Q: How does a small helical protein grip a site made of loops, where an aromatic ring sits among charged and polar side chains? The target is N-(5'-phosphoribosyl)anthranilate isomerase from Mycobacteriales, and the binder has 77 residues.

Target sequence: MTVRAKVCGIRSAADLETAVSAGADAVGFISGTTHFSEDALTAEAAAWLSESTPSFVNRVLVTHLEEAHAILELADRIGADTIQVHGLVDTPTLRAVHAAARGRTIVRAVHVTGADAVARALDIAVDCDAVLLDSRTTDRLGGTGRTHDWAVSARIVRELALIGRPVILAGGLTADNVDEAIEAVRPFGVDVNSGVETETGDKDFAACAAFVKTAHEHEPGYPVPVPRPRGRGLQPSGSPR

Starting binder: GDDAFDDDFSEAEKAFIQRIARAMAQAQAQGINVDEEEFQRIIRKLKRIRRKRGRPDLSDDRIRDVFDRKLERARRR

The predicted pose of the binder on its target:
């Protein structure tokens, strides 16, 4: 199994075609924001693009909504396969979304600003199916463009592997740095948004293809999850914390 | 009227600025405010684009003035 590649911030049919033709495993639709985002879609536009997405490409709702029922209603409306919870969502809300996911994958975003992100990722990992790390750093000194310090993200990958939770690395990735990022972090997947755009903000095919190709040339440090046993009934949710 | 852009911006940069200003105007019409943090992210994105093309850095105030003028124009449409 190779590292999975997600192209986020799909805003048009042209962007969707570009990402899919480049071989993206997943596409991200940003909808339901609590503040302006240049990539935000109305629920109607997100639903249309989602419906236009071909089979075997995972459709990810990226949302900043903070209420469980609103998040789930939006995911239903657009037909998402995955919900990436990116807003200010507390533990009870995350649990409610996860419990009511109805076969959807729940990804929780975590900002990596320091070593405390390890504990935060571990705390939330039991309440979701995967963790996305926004590891954008300010390690550029005078605009040098030096590669990001991914040491904390690599620790998170190793720790979450012990509990069977895949990690998706995001934040400042490009076709030029994703090879080094994967070697340092060994994630299950990688996510890119602006790093594969043209100057006008449209997705660039060559950049998307290079990003996806590079990801697919690597194996994750996290082994393929063992399939869940078949025939088991619904397990009680809300195990004591 | 006179375009708020000057010779400091390429056609691609002007297109980026116009797209963002239109999206901001649409968001504001729906009651979604543009907070300072998101505006700063947009400024940083434009500066990154300029650096990759070897274009001179512009001050945050210069960039804000262009966005403010384009946003105002987009609101009147």
């Amino acid at each position: 199994m190779t590292v999975r590649a997600k192209v986020c911030g799909i805003r048009s049919a042209a962007d969707l075609e570009t990402a899919v033709s480049a071989g993206a495993d997943a596409v991200g639709f940003i909808s339901g924001t609590t503040h302006f985002s240049e990539d935000a879609l109305t629920a109607e536009a997100a639903a249309w693009l989602s419906e236009s997405t071909p089979s075997f490409v995972n459709r990810v709702l990226v949302t900043h909504l903070e209420e469980a029922h609103a998040i789930l209603e939006l995911a239903d409306r657009i037909g998402a396969d995955t919900i990436q919870v990116h807003g200010l969502v507390d533990t009870p809300t995350l649990r409610a979304v996860h419990a009511a996911a109805r076969g959807r994958t729940i990804v929780r975003a975590v900002h990596v600003t320091g070593a405390d992100a390890v504990a935060r990722a571990l705390d939330i990992a039991v309440d979701c199916d995967a963790v996305l790390l926004d590891s954008r750093t300010t390690d550029r000194l005078g605009g040098t463009g030096r590669t990001h310090d991914w040491a904390v993200s690599a620790r998170i990958v190793r720790e979450l592997a012990l509990i069977g939770r895949p990690v998706i690395l995001a934040g400042g990735l490009t076709a030029d740095n994703v090879d080094e990022a994967i070697e340092a972090v060994r994630p299950f997947g990688v996510d890119v948004n602006s790093g594969v755009e043209t100057e006008t903000g449209d997705k660039d095919f060559a950049a998307c293809a290079a990003f996806v190709k590079t990801a697919h040339e690597h194996e994750p440090g996290y082994p393929v999850p063992v399939p869940r046993p078949r025939g088991r009934g619904l397990q009680p949710s809300g195990s004591p914390r | 009227g006179d375009d708020a852009f000057d010779d400091d911006f390429s056609e691609a940069e002007k297109a980026f600025i116009q797209r963002i200003a239109r999206a901001m105007a649409q968001a504001q019409a729906q009651g979604i405010n543009v907070d300072e943090e998101e505006f700063q992210r947009i400024i940083r994105k434009l500066k990154r684009i300029r650096r990759k093309r070897g274009r001179p850095d512009l001050s945050d105030d210069r960039i804000r003035d262009v966005f403010d003028r384009k946003l105002e124009r987009a609101r009147r449409r």

A: It has to cover the ring with nonpolar surface while giving nearby charges suitable partners. All structures and binding outcomes here are computed predictions, not measurements.

At the start, the binder's A23, M24, A27, V34, E38 and I42 surround the target's F36. The binder's R19, K45 and R53 form salt bridges among the target's E38, E197 and E199. Both chains have a glutamate at position 38.

Q: What does I20W do in the binder's first helix?

A: Computed binding goes down. I20 rests against the target's E38, but with tryptophan the binder has no reliable placement. The large indole may simply not fit there.

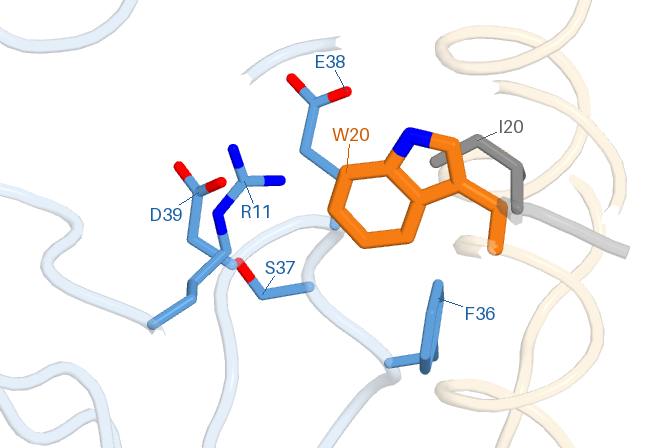
I20W near the target's R11, F36 and E38, with the old side chain gray, the new one orange and target residues blue. Only one of the repeated predictions is pictured each time, with dashes for its possible hydrogen bonds; the text counts only contacts that most of the models share.

Q: And I32Y, in the loop after that helix?

A: Predicted affinity decreases. I32 lies against the target's H35. Tyrosine could in principle stack with histidine, but this variant's position is uncertain, perhaps because the loop needs a more compact side chain.

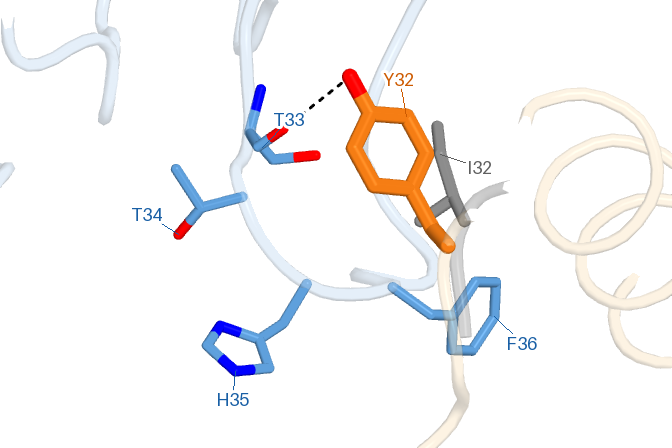
I32Y beside the target's T33, T34, H35 and F36.

Q: What about A23Y, back in the first helix?

A: It lowers computed binding. The methyl group of A23 touches the target's F36, and the tyrosine variant yields no trustworthy complex. A ring probably crowds this close approach.

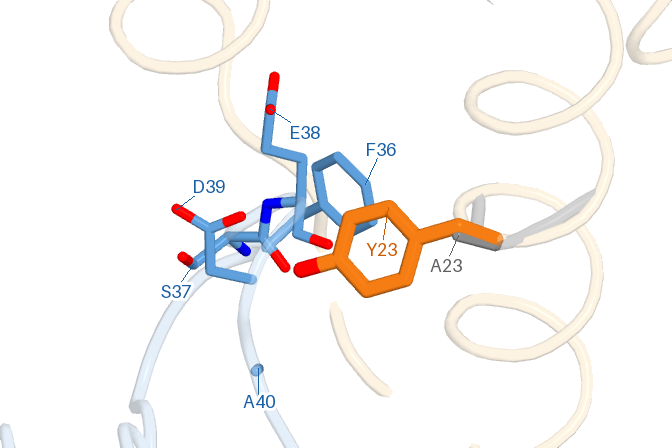
A23Y laid onto the earlier design's pose, near the target's F36, S37 and E38.

Q: How does I20V+K45L fare?

A: Predicted affinity falls, and the binding geometry is unresolved. Valine shortens the side chain that meets the target's E38. In the second helix, leucine removes the charge with which K45 bridges the target's E38 and E197. Either change could be responsible.

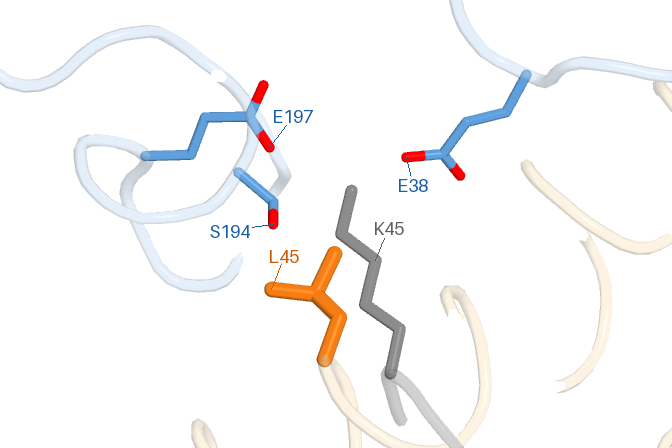
K45L near the target's E38, S194 and E197.

Q: What happens with E13D in the first helix?

A: Computed binding goes up, making this the best design so far. Aspartate keeps the charge on a shorter side chain. Neither residue holds a contact with the target, so the contacts do not explain the gain.

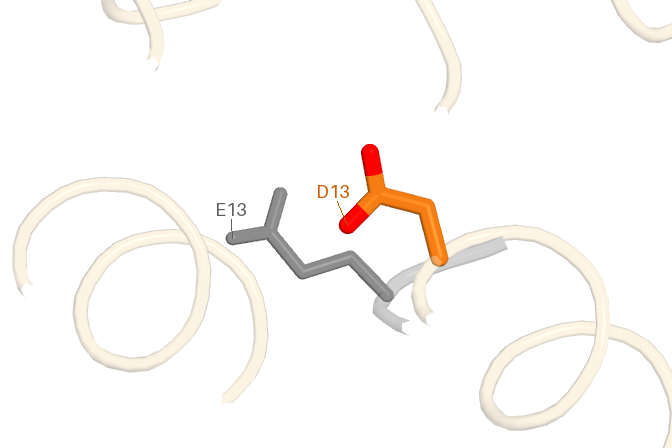
E13D, with no target residue close enough to draw.

Q: With D13 in place, what does E38D+R77Q do?

A: Predicted affinity increases, and both mutations are kept. In the second helix, the binder's D38 touches the target's F36 as its glutamate did, while position 77 at the chain's end stays out of contact. The target's E38 switches its salt bridge from the binder's R19 to R41. That rearrangement may help, but neither mutation can be credited alone.

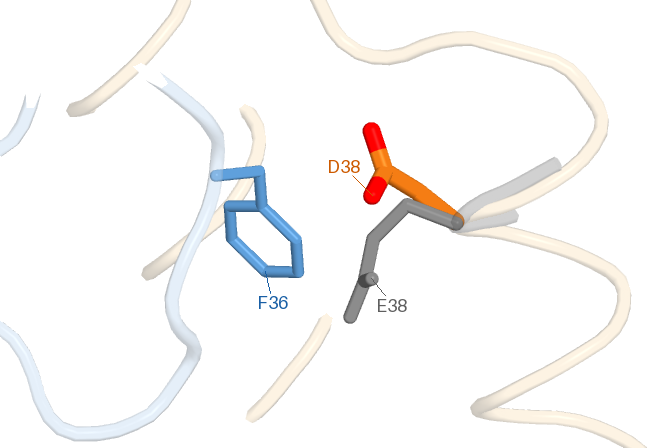
The binder's E38D next to the target's F36.

Q: What about A12I in the first helix?

A: Computed binding is essentially unchanged, so alanine stays. A12 touches the target's E199, and isoleucine reaches T200 as well. Extra nonpolar contact with this polar loop apparently adds little.

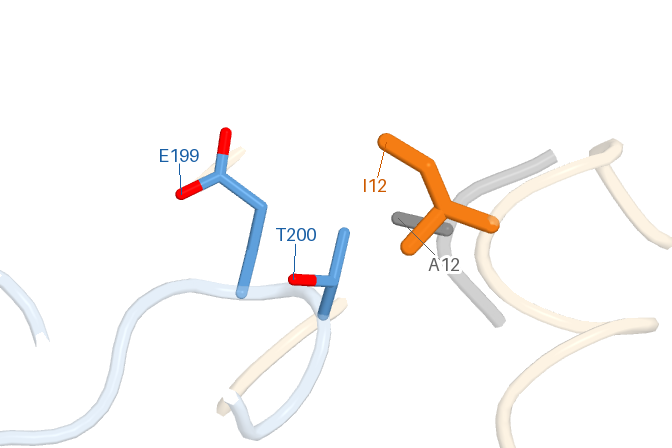
A12I beside the target's E199 and T200.

Q: And D8A+F67L?

A: The pair raises predicted affinity and joins the best design so far. It removes a negative charge from the opening loop and an aromatic ring from the third helix. Neither position engages the target before or after, so any effect through overall charge or the binder's fold is conjecture.

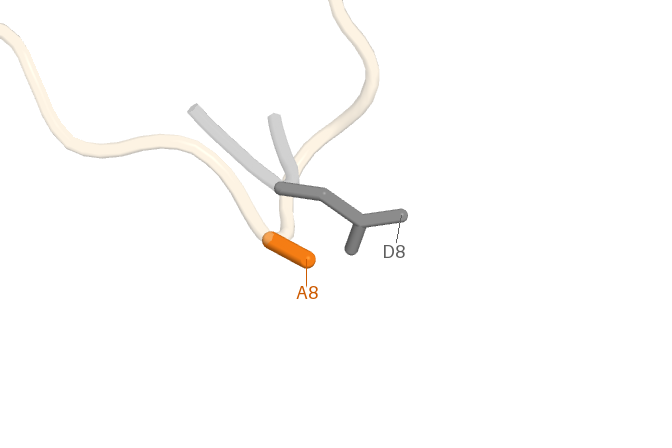
D8A, with no target residue near enough to show.

Q: On that background, how does A12I+R48K do?

A: Computed binding drops. I12 gives up alanine's contact with the target's E199 and only grazes T200. In the second helix, R48 brushes the target's L141, whereas lysine makes no lasting contact. Both losses look small, and their effects cannot be separated.

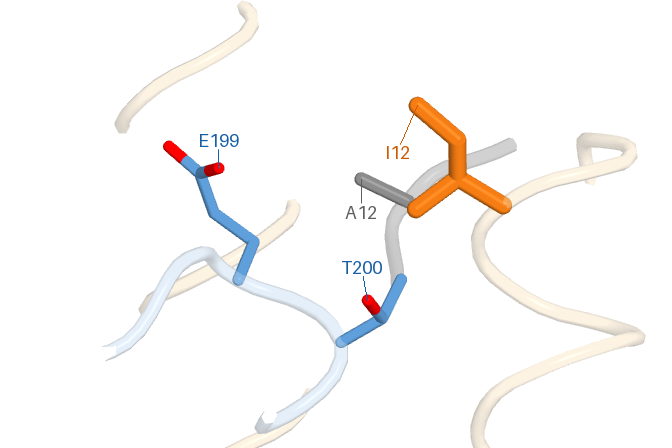
A12I, from A12I+R48K, near the target's E199 and T200.

Q: What about A12I+I20M?

A: Predicted affinity goes down. I12 again trades the target's E199 for a faint touch on T200, while M20 still meets the target's E38. Flexible methionine may fit less snugly than branched isoleucine, though A12I could also carry the cost on this background.

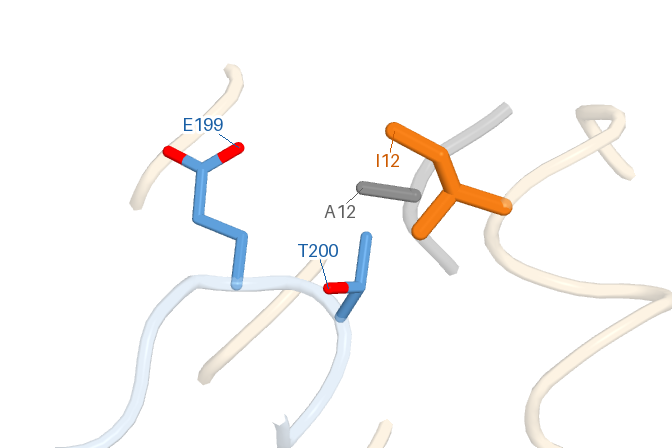
A12I, from A12I+I20M, by the target's E199 and T200.

Q: What does K45Y+R48K do?

A: Computed binding falls sharply, leaving no dependable pose. Tyrosine cannot replace the salt bridges from K45 to the target's E38 and E197, and R48K alters the residue that skims L141. The earlier variant containing K45L also loses its pose, which suggests the charge matters, although neither variant changes K45 alone.

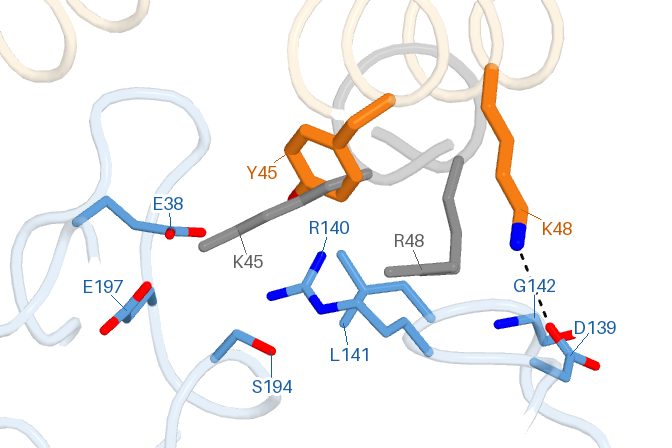
K45Y+R48K near the target's E38, L141 and E197.

Q: And R73E, in the third helix?

A: Predicted affinity stays about level, and the mutation is not kept. Neither side chain has a stable target contact, consistent with a position that tolerates charge reversal.

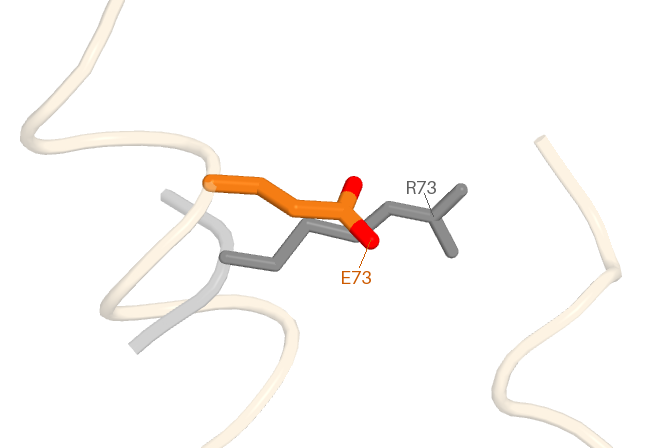
R73E, with no target residue within drawing range.

Q: How does I42T+R48N fare in the second helix?

A: There is a decrease in predicted affinity. The smaller, polar threonine loses the contact of I42 with the target's F36, and asparagine loses the light touch on L141. The target's E38 swaps the binder's R41 for R19, and the salt bridge from K45 to the target's E197 breaks. Any of these could contribute.

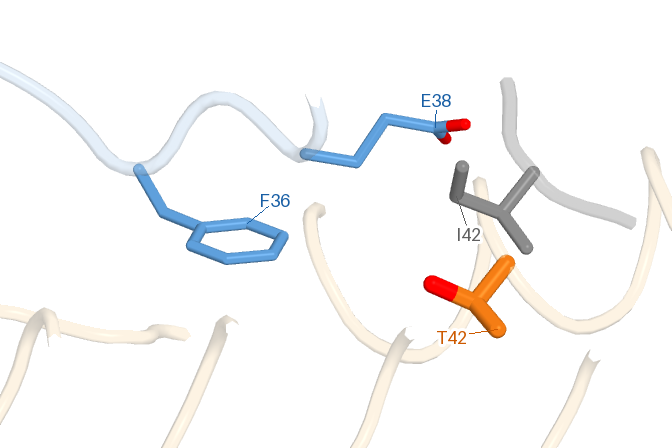
I42T near the target's F36 and E38.

Q: What about I42T+I49H?

A: Computed binding holds roughly steady, so the best design so far stands. T42 again leaves the target's F36, and the same swap from R41 to R19 occurs. H49, in the second helix, lies against the target's E199 as isoleucine does. This time the K45 bridge to E197 survives. That bridge or R48 may explain the difference from the previous variant, or histidine may offset a cost of threonine.

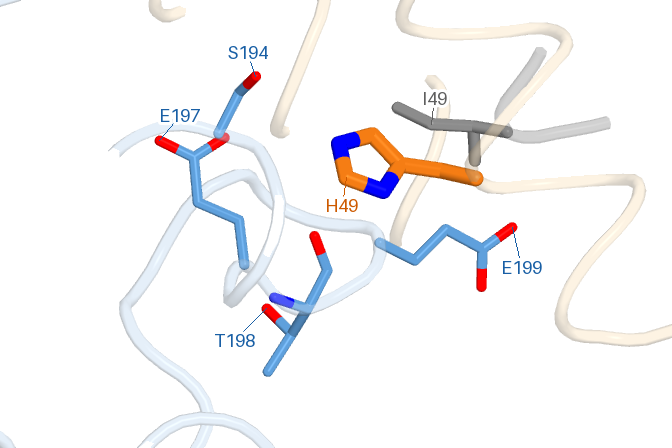
I49H beside the target's E197, T198 and E199.

Q: What does R41K+K70A do?

A: Predicted affinity increases, and the pair is carried forward. K41, in the second helix, drops arginine's salt bridge to the target's E38, and the binder's R19 takes it over. Position 70 in the third helix has no target contact either way. Gains have now accompanied this swap in both directions, so it does not clearly explain the result.

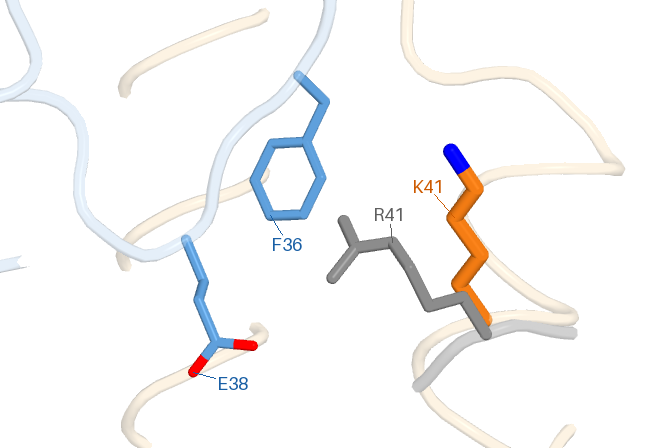
R41K near the target's F36 and E38.

Q: Which design is best overall?

A: The one combining D8A, E13D, E38D, R41K, F67L, K70A and R77Q. Its computed binding is far above that of the start, and its interface is predicted with confidence.

Final binder: GDDAFDDAFSEADKAFIQRIARAMAQAQAQGINVDEEDFQKIIRKLKRIRRKRGRPDLSDDRIRDVLDRALERARRQ

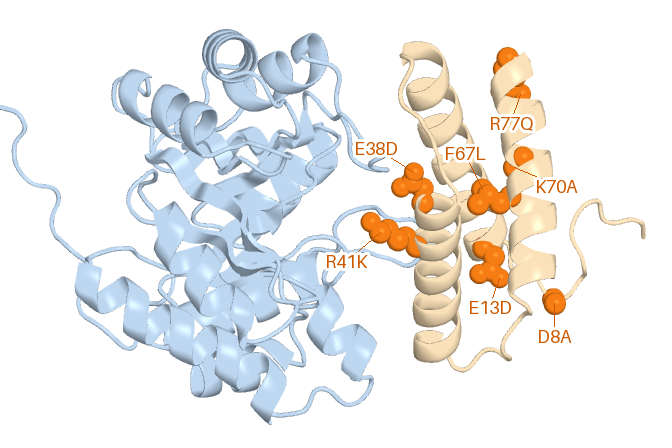
The final complex, with the target pale blue, the binder pale orange and side chains that differ from the start as orange spheres.

Q: What does this target want from a binder?

A: The predictions favor a close, mostly aliphatic cover for the target's F36, supplied by the binder's A23, M24, V34 and I42, with D38 alongside. I20 rests on the target's E38, I32 on H35, and A12 and I49 on E199.

They also favor long, positive side chains facing the glutamates. The binder's K45 bridges the target's E38 and E197, and R53 pairs with E199. R19 pairs with the target's E38 and hydrogen-bonds to the backbone of T200, despite lying near the like-charged R11.

They argue against large aromatics at binder positions 20, 23 and 32 and, less directly, against removing the charge at 45 or replacing R48. Isoleucine at 12 brings no advantage. The predicted gains come from conservative substitutions at the interface and changes away from it, with the main contacts preserved.